Fitting a nanobody to a YCII-related domain

The surface this nanobody covered on its target, a YCII-related domain-containing protein from Pseudomonadota, was mostly helical: a strip of alanine, valine, glycine and isoleucine bordered by acidic side chains.

Target sequence: MFVVLLTYTKPMDAVEAVRGIHREFLDRLYQQDILLASGPQIPKTGGVLIARGGRSKDELMDILREDPFYIQDMATYNIIEFDPVKHHAAIKDLL

Starting nanobody: EVQLVESGGGLVQAGGSLRLSCVASGIKVEKHLLAWYRQPPGNERDWVATIYRRSEHYADSVKGRFTVSRDNAKNTLYLQMNSLEPEDTATYYCWDIEHDIWGQGTLVTVSS

The two are predicted to dock like this:
């Protein structure tokens, strides 16, 4: 599984202009069964994506390079891969 | 060199309509993420609308009243503003986010 940490590198007024198109991109990843959850950090210094396993970190980064936030240099991406050795039974088939 | 030139602002009564234009050079409007912003008198700039490829997004305050579009042959971005309210009074700017280039702005004044 992956945790993707986005950190904004532009002011919020610039991020706001791209946010709708970024969310359209995320919708496509949900439709492809790549993402499990996503949302803004609290406080809103960036975002978090939770992605399914089954891809390498490099394959996931290649997908994320299509994100309008990446293309427009709105955020940096830190991809953390982990082995979910413990997990809630409800998500066992989503890992 | 990227340049953006806004036009079409003016004085209009509440409930009226205006169409703003932003003529671009040095970029292709069909290939770049472009946005409309506005700056009300004495306030900060607010995002209004964004267009990229086939996607359009709007601030909640203008949804259903404003429409962003482009004419690729004329390399021009448009903002159609309908049902104008006094709160829409502002200088309107187009912005090329990639190059961080702003136009000079066009003033819209909505009288009650």
């Amino acid at each position: 599984m992956f945790v993707v940490l986005l950190t904004y590198t532009k002011p919020m007024d610039a991020v706001e202009a791209v946010r709708g198109i970024h969310r359209e991109f995320l919708d496509r990843l949900y439709q492809q069964d790549i993402l499990l959850a996503s949302g803004p950090q609290i406080p809103k210094t960036g975002g978090v994506l939770i992605a399914r396993g089954g891809r390498s970190k490099d394959e996931l980064m290649d997908i994320l390079r299509e994100d309008p936030f990446y293309i427009q240099d709105m955020a940096t991406y830190n991809i953390i891969e982990f082995d979910p050795v413990k997990h809630h039974a409800a998500i066992k088939d989503l890992l | 060199e990227v340049q953006l030139v806004e036009s079409g602002g003016g004085l209009v009564q509440a409930g009226g309509s205006l169409r703003l234009s932003c003529v671009a050079s040095g970029i292709k409007v069909e290939k770049h993420l472009l946005a409309w912003y506005r700056q009300p008198p004495g306030n900060e700039r607010d995002w209004v609308a964004t267009i990229y490829r086939r996607s359009e997004h709007y601030a909640d305050s203008v949804k259903g009243r404003f429409t962003v579009s482009r004419d690729n042959a004329k390399n021009t971005l448009y903002l159609q503003m309908n049902s104008l309210e006094p709160e829409d009074t502002a200088t309107y700017y187009c912005w090329d986010i990639e190059h961080d280039i702003w136009g000079q702005g066009t003033l819209v004044t909505v009288s009650s």

At the start, the binder lay across target Ala14, Ala17, Val18 and Ile21, with hydrogen bonds to the Asp13 and Ala17 backbones and to Glu24. A script made each candidate from the incumbent, the best design so far. All structures were predicted, and each outcome came from comparing computed interfaces, with nothing measured.

Candidate 1. The prediction was that Leu33Asn weakened binding. In the binder's CDR1 loop, leucine had rested against target Val18, Ile21 and Gln72, whereas the asparagine variant could not be placed reliably. A polar amide probably suited that largely greasy patch poorly.

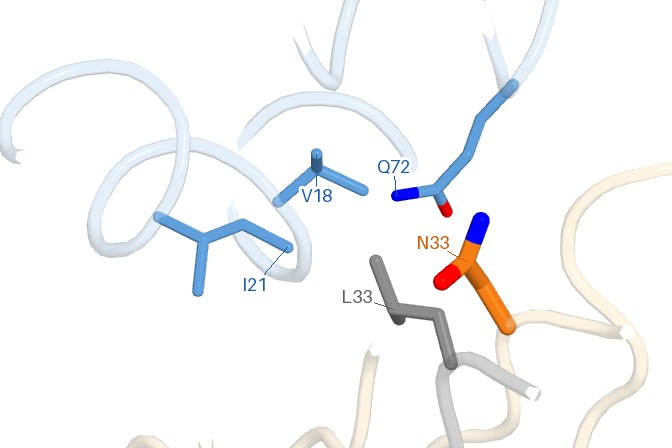
Binder Leu33Asn beside target Val18, Ile21 and Gln72, with the old side chain gray, the new one orange and target residues blue. Each close-up shows one of several predicted models, with close polar atoms joined by dashes; the discussion ignores those that don't recur across predictions.

Candidate 2. As for Ala35Trp with His57Tyr, the nanobody ended up with worse predicted binding. Binder Ala35 had grazed target Ala17, while His57 in CDR2 lay against Gly20 and Ile21 and hydrogen-bonded to Glu24. No dependable complex emerged, and either larger ring might have crowded the helix.

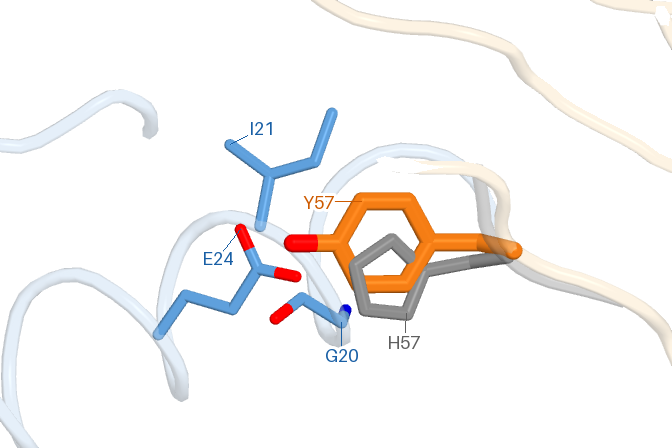
His57Tyr laid onto the incumbent's pose, near target Gly20, Ile21 and Glu24.

Candidate 3. The His57Met and Trp95Lys variant was compared with the incumbent, and its predicted binding was judged worse. It gave up the histidine that bonded to target Glu24 and the CDR3 tryptophan that covered Ala14. Either loss could have mattered, but its placement was too uncertain to reveal new contacts.

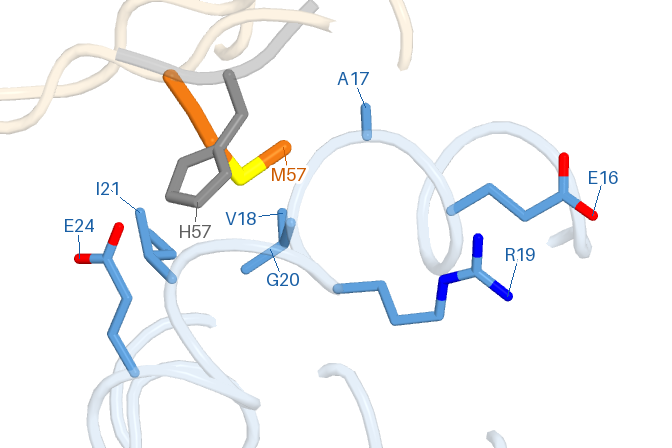
His57Met beside the target stretch from Glu16 to Ile21, plus Glu24.

Candidate 4. Tyr52Arg and Glu98Asp made what was likely a poorer binder than the incumbent. Binder Tyr52 had leaned on target Ile21, and Glu98 had only brushed Gln72. Putting a charge against isoleucine was a plausible cost, though the paired changes and an unresolved pose left the cause open.

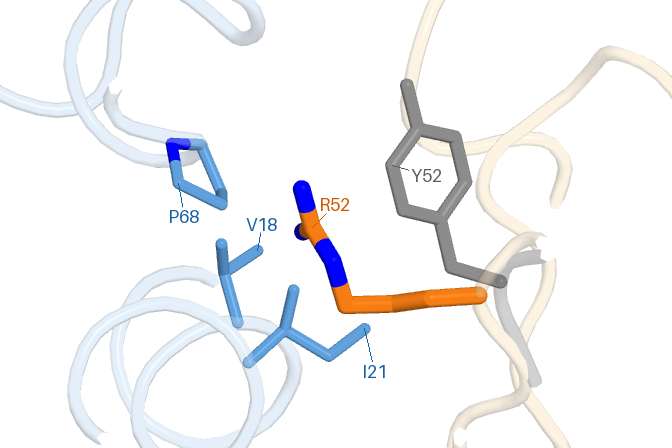
Tyr52Arg overlaid on the incumbent's pose, with target Val18, Ile21 and Pro68.

Candidate 5. With Tyr52Leu and Ser55Asn in place, the nanobody was expected to bind more loosely. These CDR2 substitutions replaced the ring on target Ile21 and the hydroxyl bonded to Glu24. No trustworthy pose resulted, perhaps because shape mattered here as well as polarity.

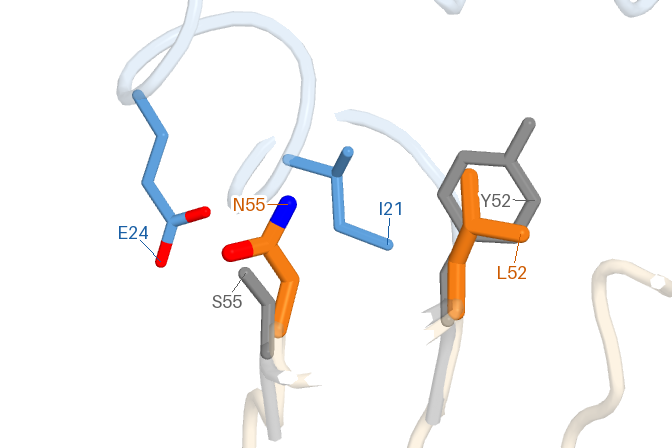
Tyr52Leu and Ser55Asn laid onto the incumbent's pose, near target Ile21 and Glu24.

Candidate 6. The computed effect of Ser55Gly with Glu98Ser on affinity was detrimental. Glycine had no hydroxyl to offer target Glu24, which seemed a greater sacrifice than binder Glu98's faint touch on Gln72. Without a reliable structure, that remained an inference.

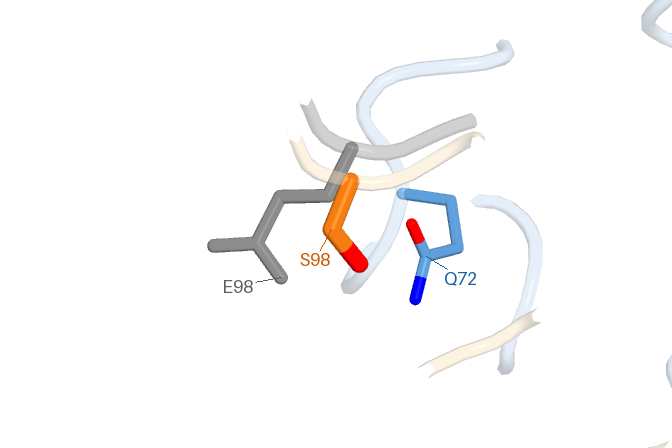
Glu98Ser superimposed on the incumbent's pose, next to target Gln72.

Candidate 7. The expectation was that Lys31Arg left binding about unchanged. Neither side chain made lasting contact with the target from this CDR1 position, and the positive charge was conserved. The starting design remained the incumbent.

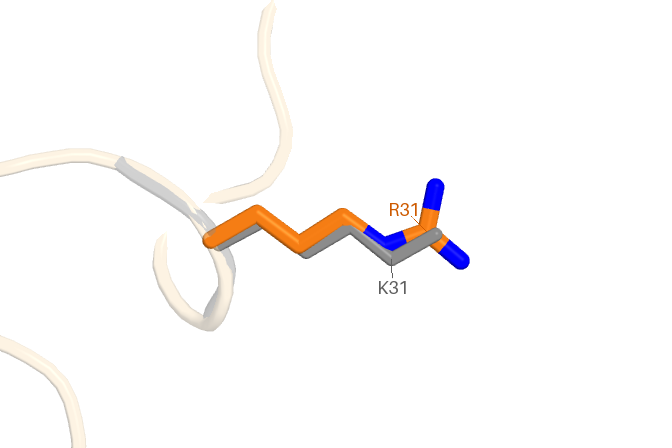
Lys31Arg, with no target residue near enough to draw.

Candidate 8. As for Ser55Lys, modelled binding ended up worse. Lysine might have seemed a natural partner for target Glu24, but the candidate found no convincing pose. Serine's short hydrogen-bonding side chain probably fitted a spacing that the long lysine could not.

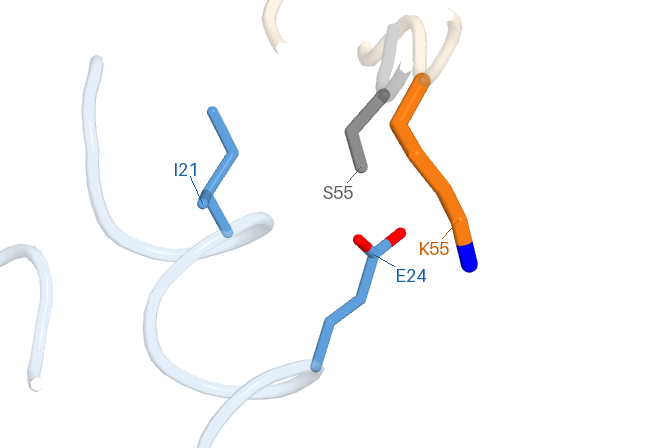
Ser55Lys alongside target Ile21 and Glu24.

Candidate 9. Glu98Lys was weighed against the incumbent, and its predicted binding was judged better. Where glutamate had skimmed target Gln72, this CDR3 lysine hydrogen-bonded to the Ile71 backbone. The backbones of binder Lys98 and Ile97 also bonded to target Lys10. Reversing the charge near target Asp73 may have helped too. This candidate became the incumbent.

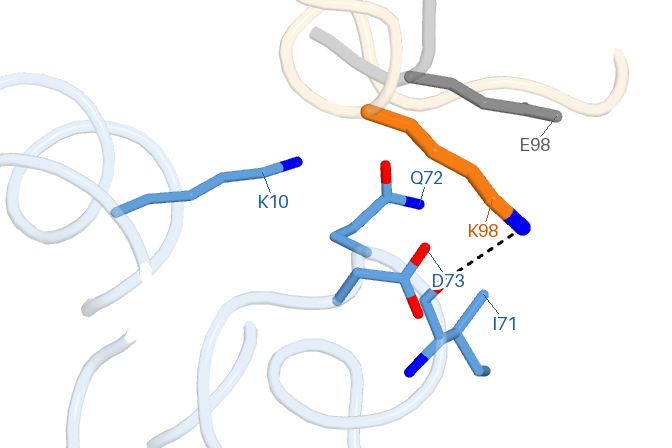
Glu98Lys among target Lys10, Ile71, Gln72 and Asp73.

Candidate 10. Ile97Val gave a binder likely on par with the incumbent. Isoleucine had touched target Val18 and bonded through its backbone to Lys10, while the smaller valine settled against Ala14 instead. The trade appeared roughly even, and isoleucine stayed.

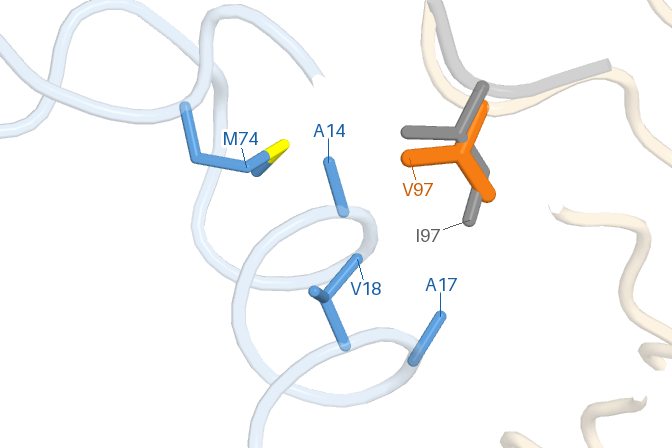
Ile97Val with target Ala14, Ala17, Val18 and Met74.

Candidate 11. Once His57Arg was introduced, the nanobody was predicted to bind far more loosely. Histidine had fitted against target Gly20 and Ile21 while bonding to Glu24, and the arginine variant had no credible placement. A compact ring probably suited the shallow surface over glycine better than a long, charged chain, even with an acid nearby.

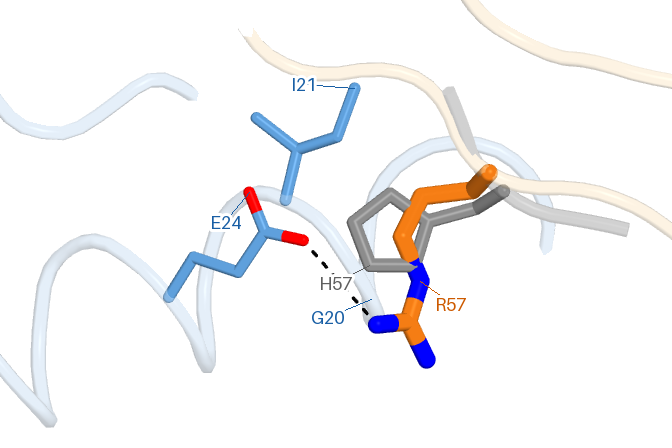
His57Arg near target Gly20, Ile21 and Glu24.

Candidate 12. The expected effect of Leu33Ile with Lys98Phe on affinity was unfavorable. Binder Ile33 kept target Val18 and Gln72 but lost Ile21. Phe98 rested on Gln72 without lysine's hydrogen bonds, and binder Ile97 lost its backbone bond to target Lys10. Either substitution could have been responsible.

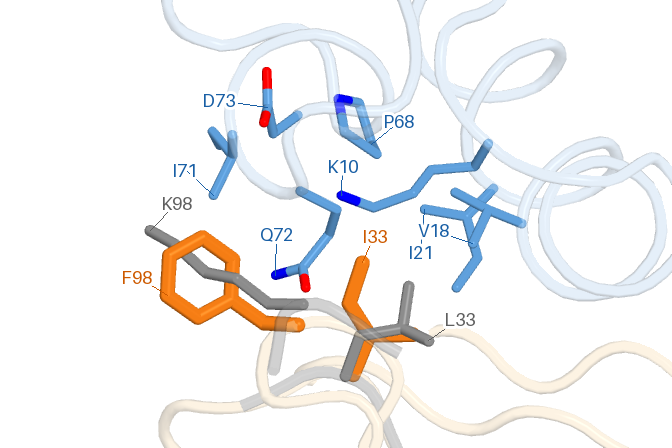
Leu33Ile and Lys98Phe amid target residues including Lys10, Val18, Ile21, Ile71 and Gln72.

Candidate 13. The forecast was that His32Thr with Tyr52Trp strengthened binding. Binder position 32 had no persistent target contact before or after. Tryptophan kept target Ile21 and also reached Ile71, although binder Ile97's bond to Lys10 disappeared. A broader ring bridging two isoleucines was the likelier explanation, but it was never tested alone. Both substitutions were carried forward.

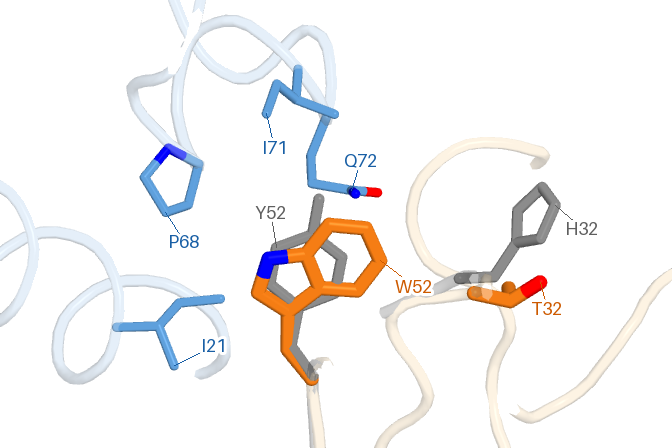
Tyr52Trp and His32Thr, shown with target Ile21, Pro68, Ile71 and Gln72.

Candidate 14. As for Glu56Ile with Ile97Val, computed binding ended up better. Valine exchanged target Val18 for Ala14, Ala17 and Met74, while binder Tyr37 lost its packing against Ala17. Position 56 in CDR2 made no stable contact in either form. Since valine alone had been neutral in an earlier background, the contacts did not settle the cause. Both substitutions joined the incumbent.

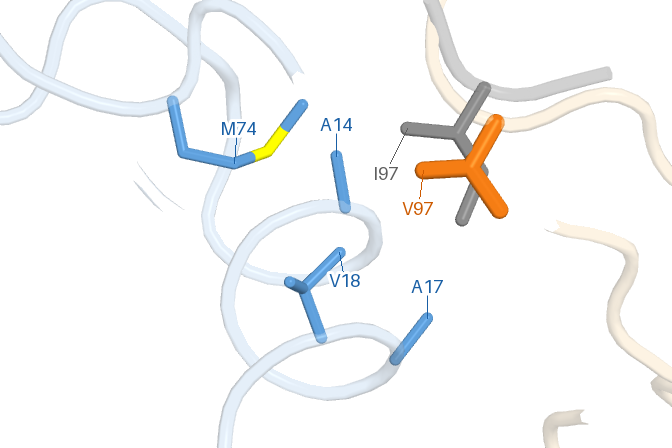
Ile97Val beside target Ala14, Ala17, Val18 and Met74.

Candidate 15. Set against the incumbent, Lys98Thr was judged worse in predicted binding. By now, lysine bonded to the target's Ile71 backbone, lay against Gln72 and formed a salt bridge with Asp73. Threonine managed only a hydrogen bond to Gln72, presumably lacking the reach and charge for the rest.

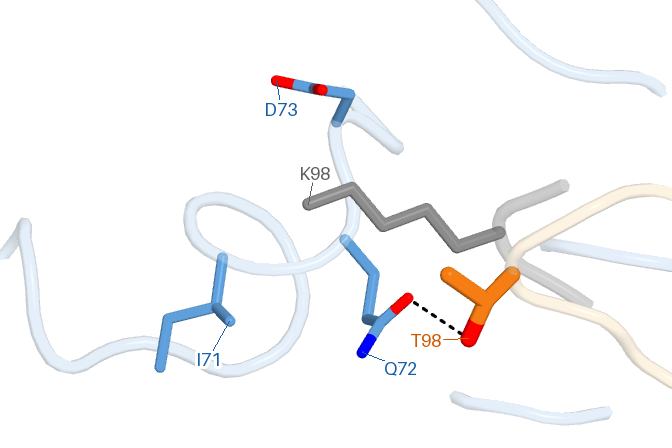
Lys98Thr next to target Ile71, Gln72 and Asp73.

Candidate 16. His57Thr and Lys98Leu made what was likely a far poorer binder than the incumbent. The pair removed both the ring covering target Gly20 and Ile21 and the amine serving Ile71 and Asp73. No reliable arrangement emerged, so each substitution's share was unknown.

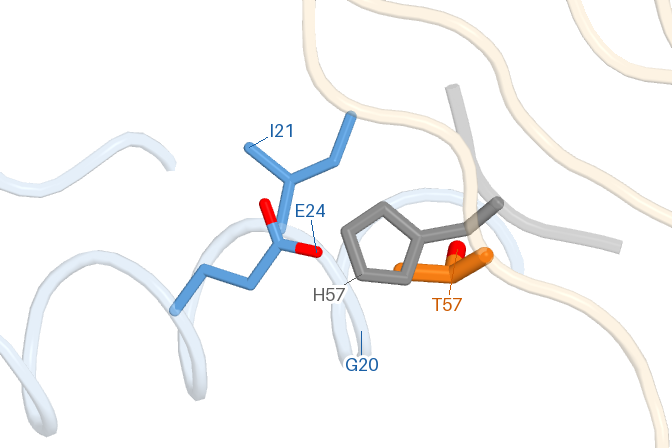
His57Thr alongside target Gly20, Ile21 and Glu24.

The best design was candidate 14, carrying His32Thr, Tyr52Trp, Glu56Ile, Ile97Val and Glu98Lys. Its predicted binding was far better than the starting design's, with moderate confidence in the modelled interface.

Final nanobody: EVQLVESGGGLVQAGGSLRLSCVASGIKVEKTLLAWYRQPPGNERDWVATIWRRSIHYADSVKGRFTVSRDNAKNTLYLQMNSLEPEDTATYYCWDVKHDIWGQGTLVTVSS

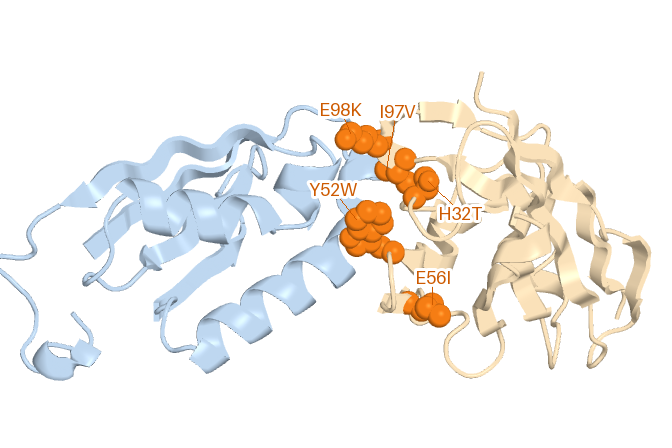
The final complex, with the target pale blue, the binder pale orange and side chains that differ from the start as orange spheres.

Against this target, the predictions favored nonpolar cover for the helix and well-placed polar groups at its edges. Binder Leu33 covered target Val18, Trp52 spanned Ile21 and Ile71, and Trp95 and Val97 met Ala14, with isoleucine also workable at 97. Framework residues Tyr37, Arg45, Trp47 and Thr50, never varied, held target Asp13, Glu16 and Ala17. The clearest preferences in the binder were a greasy leucine at 33, a small hydroxyl at 55 for target Glu24, histidine at 57 over Gly20, and lysine at 98 for Ile71 and Asp73. The predictions argued against a polar amide at 33, long positive side chains at 55 or 57, and short, greasy or acidic residues at 98.